The target was a TusA family sulfurtransferase from Rhodospirillales.

Target sequence: MGTELYWVYRPFRNALRRFVGHHPLKSVCKQELSGDREIDITTDTCPMTFVRTRLALDRMQSGATLLIRLRGDEPRKNLPRSAAEQGHAVLAQQELEDGTTLLLLRKG

Starting binder: DNGIFEMILRFRGREYRFRVIYAKDDGYVEGWEEFKEFLRLIGIDIDGISPEDFIRIARENPEYFKEKIIEKLEEKLQ

Predicted structure:
Amino acid sequence: MGTELYWVYRPFRNALRRFVGHHPLKSVCKQELSGDREIDITTDTCPMTFVRTRLALDRMQSGATLLIRLRGDEPRKNLPRSAAEQGHAVLAQQELEDGTTLLLLRKG
Amino acid sequence: DNGIFEMILRFRGREYRFRVIYAKDDGYVEGWEEFKEFLRLIGIDIDGISPEDFIRIARENPEYFKEKIIEKLEEKLQ
């Protein structure tokens, strides 16, 4: 109860620039599962596992698939749940022998 | 988008304020490196993430980020 965190955001008017999106990059990976896009967050810790997953999904079209390579109990539990809450489909989840989890999502 | 993002942390009777001023059109950012350094010191590495992306995602998921930042801070200050 002695710890509090607040976010305060104030937009102000300014000339806005365009944001450049880069799209046509396709990962090639030798795995049992594959997706239209792939990310490796095995070296990330929370909340960055969530952030990097969210950024990948934000750049994708609805219906596209994302393969996520991850490690650790938190992202293994949180990412499928949060994806479902955000309207994405969890298509597959495979645990590898080295402790890596492959999580396949379809963007909703 | 342009704006002022401020994180205010109150922990063990102290208040920490991090203010990031972001003007995307000019590529201008103030306070971002200090904010990144704070996060890194508590175990959160956001290198390679733009200020706009991070701020947007944190604003959209404030309770998750608050929970994880507090957890990391408490671990570090044991």

All structures and effects on binding described here were predicted by computation, and none was measured.

The first step applied N2D+I57E to the binder's first strand and second helix. Neither residue had assignable contacts, because the starting design had no reliable position on the target. The variant came out behind in the prediction and was equally hard to place, so the start remained the parent, the design on which the next step was built.

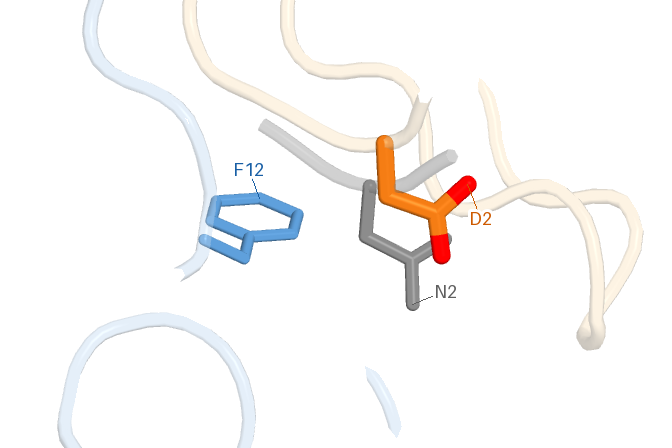
N2D near target F12, with the old binder overlaid on the new pose; old side chains are gray, new ones orange and target residues blue. Each close-up shows one of several predicted models, with close polar atoms joined by dashes; the description keeps to bonds found in a majority of the models.

Next came R10Y+N61D+K68Q, in the first strand, a loop and the third helix, again with no known contacts to start from. The prediction put it behind the parent and gave no dependable pose to explain why.

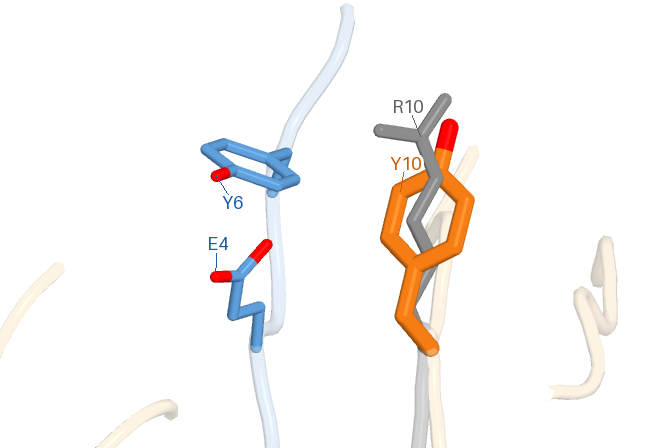
R10Y beside target E4 and Y6, with the old binder overlaid on the new pose.

N2D+D47N moved a negative charge from a loop to the first strand of the still unplaced binder. This too came out behind, and its position stayed uncertain.

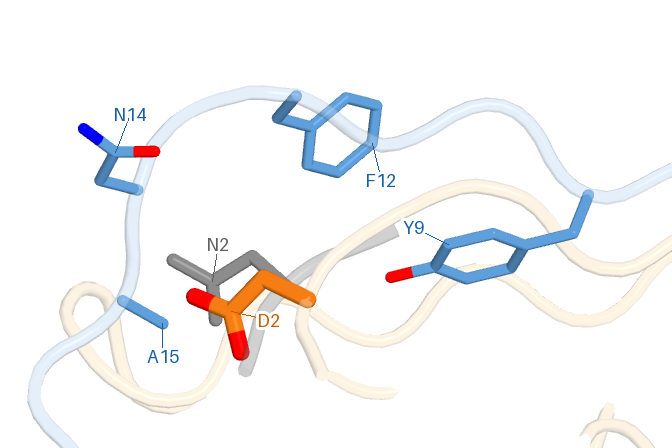
N2D with target Y9, F12, N14 and A15.

D1S+N2K+A58L altered the first two residues and enlarged an alanine in the second helix, none of which had a defined partner. It came out ahead in the prediction and became the parent. The binder now had a credible pose, with S1 against target R13, K2 against target F12, and L58 on target W7 and Y9. Leucine offers aromatic rings more nonpolar surface than alanine does and may have helped seat the binder, although its effect was not separated from the other two.

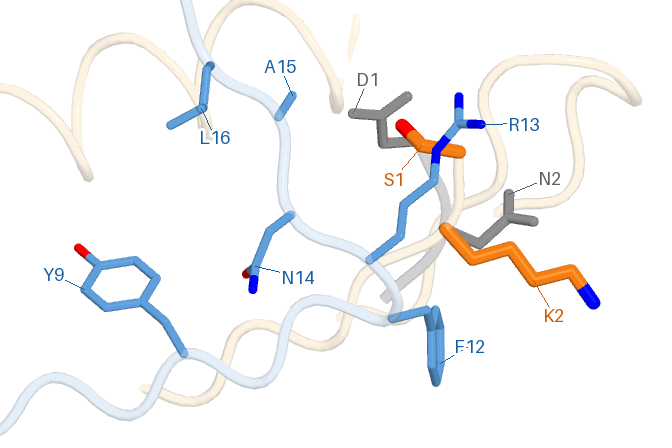
N2K and D1S among target Y9, F12, R13, N14, A15 and L16.

F18H+D47H replaced a second-strand phenylalanine that had no consistent target contact and a loop aspartate that grazed target R52. The pair fell far behind in the prediction. The pose became unreliable again, perhaps because F18 supported the binder's own fold in a way the more polar histidine could not.

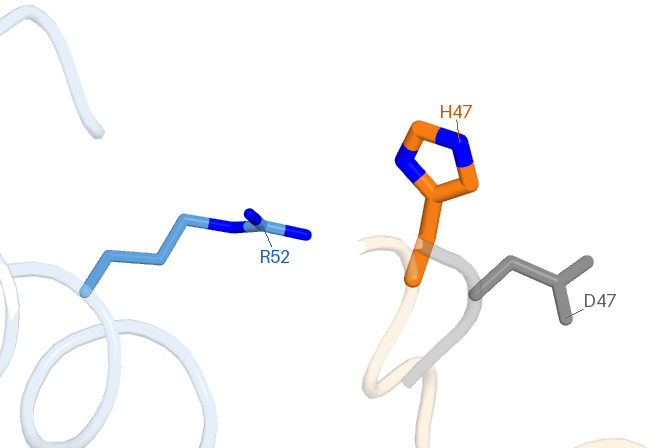
D47H near target R52, with the variant overlaid on the parent's pose.

D47H+E67R combined the same replacement beside target R52 with a charge reversal at a third-helix position that had no regular partner. It came out behind. Binder H47 made a backbone hydrogen bond to target R52, but binder K68 and K72 lost their packing against target E74 and C46, respectively. Those losses suggest that the arginine disturbed how the third helix sat.

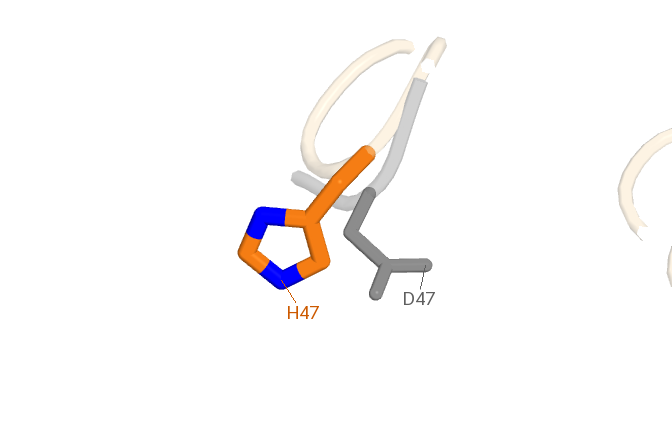
D47H, with no target residue near enough to draw.

In I44V+P51A+L73A, the loop isoleucine had rested on target P47 and M48, while the two helical residues had no lasting target contact. This step came out ahead, and all three replacements were carried forward. V44 kept both partners, so a smaller branched side chain seemed sufficient there. Binder E74 gained packing and a hydrogen bond with target T3, while binder F5 left target Y9. A small adjustment in seating may account for the gain, but no single replacement could be credited.

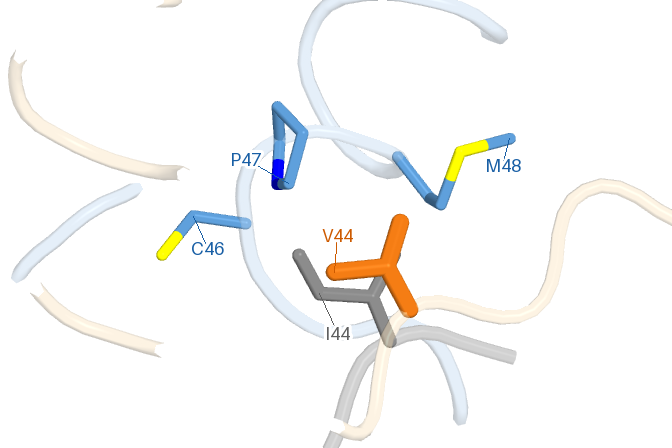
I44V beside target C46, P47 and M48.

G3P+I46L+F65Y changed a glycine that brushed target Y9, R10 and F12, a loop isoleucine on target M48, and a third-helix phenylalanine on target P47, F50 and V51. The prediction left it far behind, without a trustworthy pose. Proline could have distorted the strand, leucine could have fitted differently, or the tyrosine hydroxyl could have been costly to bury in that nonpolar patch.

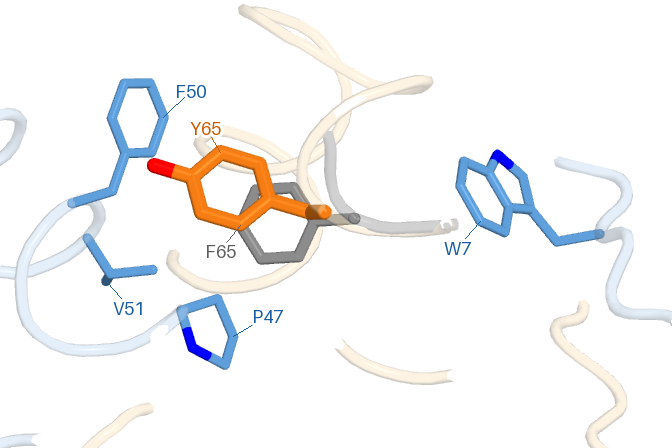
F65Y with target W7, P47, F50 and V51, overlaid on the parent's pose.

D47H+I49V involved two loop residues: D47, whose backbone by now hydrogen-bonded to target R52, and I49, which lay against target M48 and L55. The variant moved ahead in the prediction and took over as parent. H47 retained the backbone bond, V49 lay against target V51 and L55, and binder D45 added its own backbone bond to target R52. The smaller valine may have let the loop settle along the target helix. D47H had also appeared in two variants that fell behind, so its own contribution remained unclear.

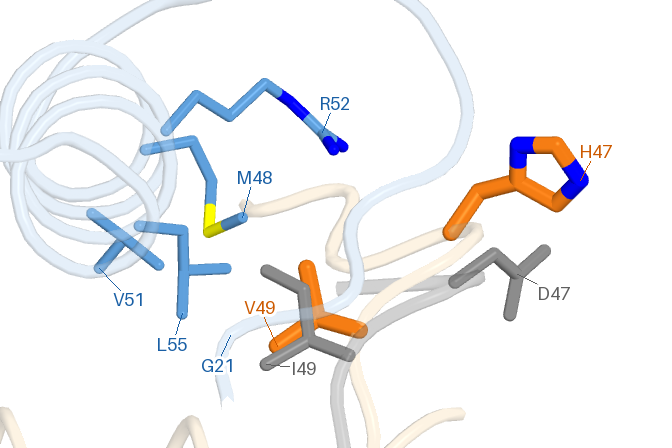
I49V and D47H with target G21, M48, V51, R52 and L55.

V20I+K36R+E67R changed positions in the second strand, first helix and third helix, none in steady touch with the target. It came out behind. I20 and R36 found no partner, while R67 sat close to target R81. Repulsion between the arginines is a plausible cost, and both variants carrying E67R trailed their parents.

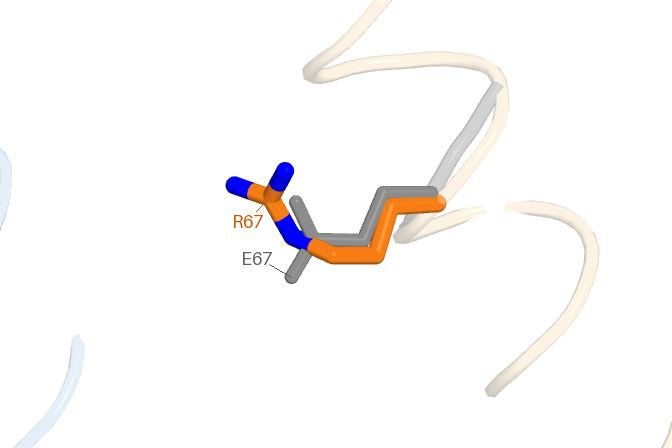
E67R, with no target residue drawn at this range.

K2T+E60A+E71S replaced the lysine on target F12, a second-helix glutamate salt-bridged to target R54, and a third-helix glutamate that skimmed target C46. Here the parent stayed ahead in the prediction. T2 only grazed target P11 and F12, A60 and S71 had no stable contacts, and binder E74 lost its hold on target T3. Shortening the side chains probably gave up useful packing and charge pairing together.

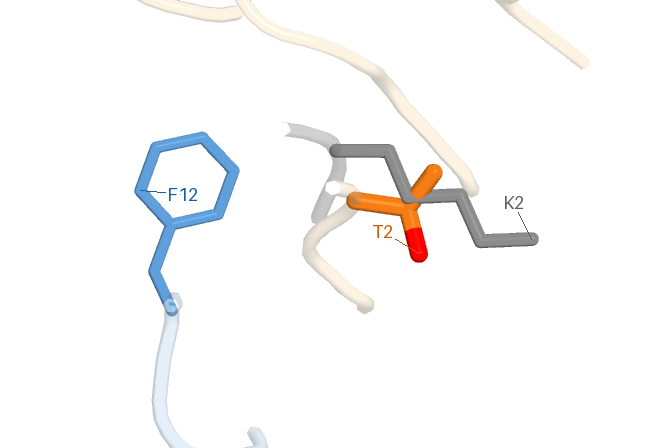
K2T beside target F12.

I4W+I57F put aromatic rings at two positions. Binder I4 had lightly touched target V8, Y9, R10 and F12, whereas I57 had nestled among target F50, V51, R54 and L55. The result came out far behind and could not be placed with confidence. The space around I57 may have been too tight for a ring, though the bulky tryptophan could also have been responsible.

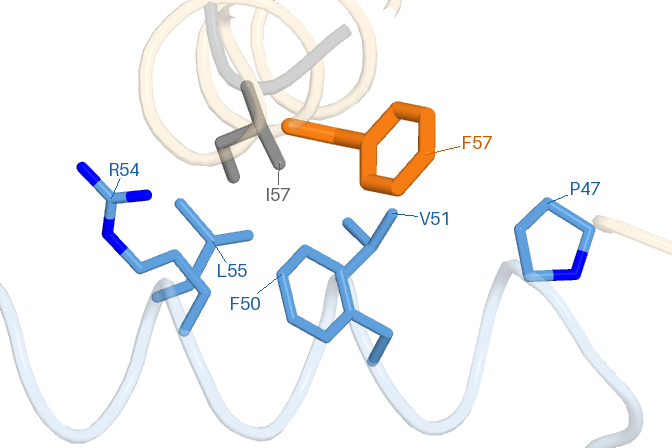
I57F among target P47, F50, V51, R54 and L55, overlaid on the parent's pose.

Before G3Y+V49L+K72V, the glycine had just reached target F12, the valine had touched target V51 and L55, and the third-helix lysine had hydrogen-bonded to target T45 while leaning on C46. This combination landed far behind, with no convincing pose. Valine cannot make the lysine's side-chain hydrogen bond, and the two larger residues may have crowded their surroundings.

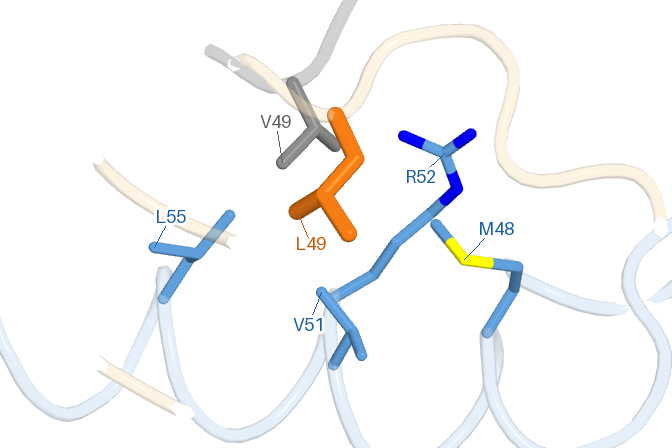
V49L with target M48, V51, R52 and L55, overlaid on the parent's pose.

I8D+V44A+K72R reached three parts of the interface. Binder I8 had paired its backbone with target Y6 and packed against it, V44 had covered target P47 and M48, and K72 had engaged target T45 and C46. The prediction placed the variant far behind. In a shifted pose, D8 still touched target Y6 but lacked the backbone pairing, and A44 only brushed target T45, P47 and M48. Binder M7 lost target L5, and binder R10 lost target Y6. New hydrogen bonds, from binder R72 to the backbone of target C46 and from the backbone of binder G43 to target T45, apparently did not compensate for the loosened strand and thinner packing.

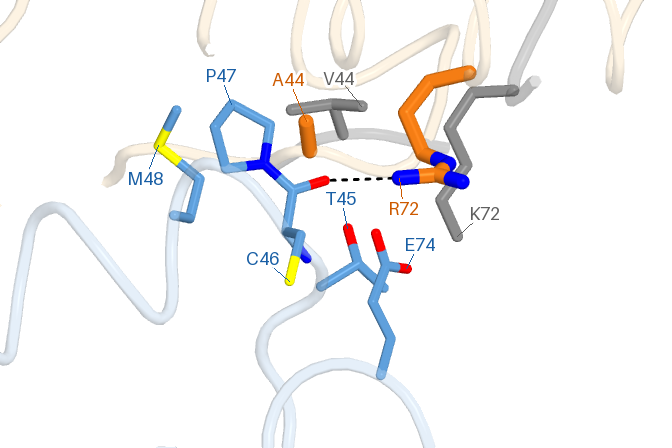
K72R and V44A with target T45, C46, P47, M48 and E74.

F18H+K36R changed two residues that had no persistent target contact. It came out far behind. Neither new side chain engaged the target, yet binder R10 lost its salt bridge to target E4 and its hydrogen bond to target Y6, and binder D45 lost its bond to target R52. Binder P62 and I69 gained contacts with target W7. Both F18H variants fell far back, which fits an indirect effect through the binder's fold, although F18H was never tested alone.

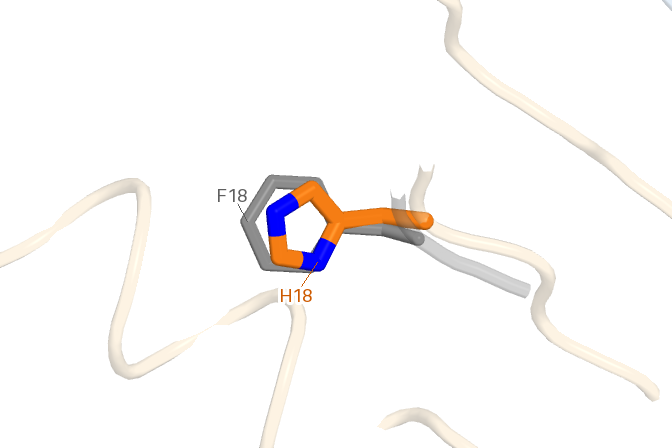
F18H, with no target residue close enough to show.

L9I+P62M+I69N altered the first-strand L9 and third-helix I69, both against target L5, along with P62, which lay on target W7. The variant finished far behind in the prediction, and its placement was uncertain. A polar asparagine and a differently branched isoleucine may have spoiled the cover over target L5, while removing the proline could have reshaped the start of the third helix.

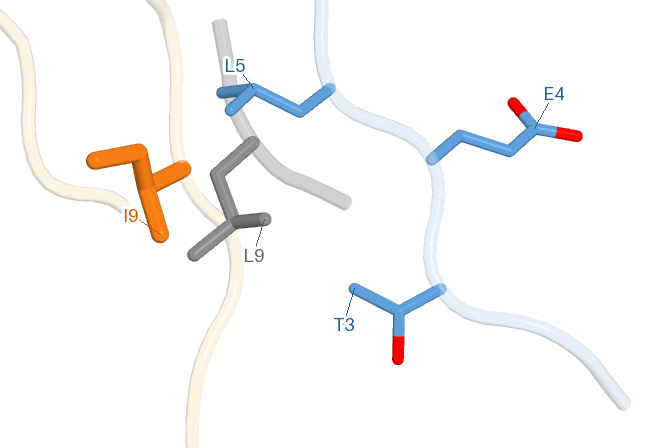
L9I beside target T3, E4 and L5, overlaid on the parent's pose.

The best design was therefore the one from the ninth step, carrying D1S+N2K+I44V+D47H+I49V+P51A+A58L+L73A. It came out far ahead of the start in the prediction, with a confidently modelled interface.

Final binder: SKGIFEMILRFRGREYRFRVIYAKDDGYVEGWEEFKEFLRLIGVDIHGVSAEDFIRILRENPEYFKEKIIEKAEEKLQ

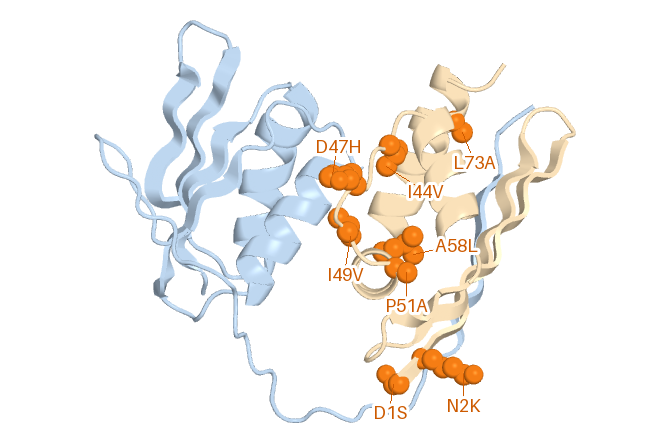
The final complex, with the target pale blue, the binder pale orange and side chains that differ from the start as orange spheres.

The predictions favored a binder that engaged both the target's N-terminal strand and its helix around P47 to D58. Along the strand, binder E6, I8 and R10 paired backbones with target V8, Y6 and E4, and the arginine added a salt bridge to E4. Nonpolar side chains flanked this pairing, with binder M7, L9, I69 and I70 on target L5, and binder F5, M7, L58 and P62 on target W7.

On the target helix, the favored arrangement used compact branched side chains at binder 44, 46, 49 and 57, plus phenylalanine at 65, to cover target P47, M48, F50, V51 and L55. Polar contacts bordered that patch: the binder's backbone at 45 and 47 met target R52, and binder E60, R56, K68 and K72 met target R54, D58, E74 and T45, respectively.

The predictions disfavored combinations that put bulky rings at binder 3, 4 or 57, polar residues at 8, 18 or 69, or arginine at 67 near target R81, as well as those that removed the polar contacts at 60 or 72. Because every step changed several residues, these preferences are firmer as a pattern than at any single position.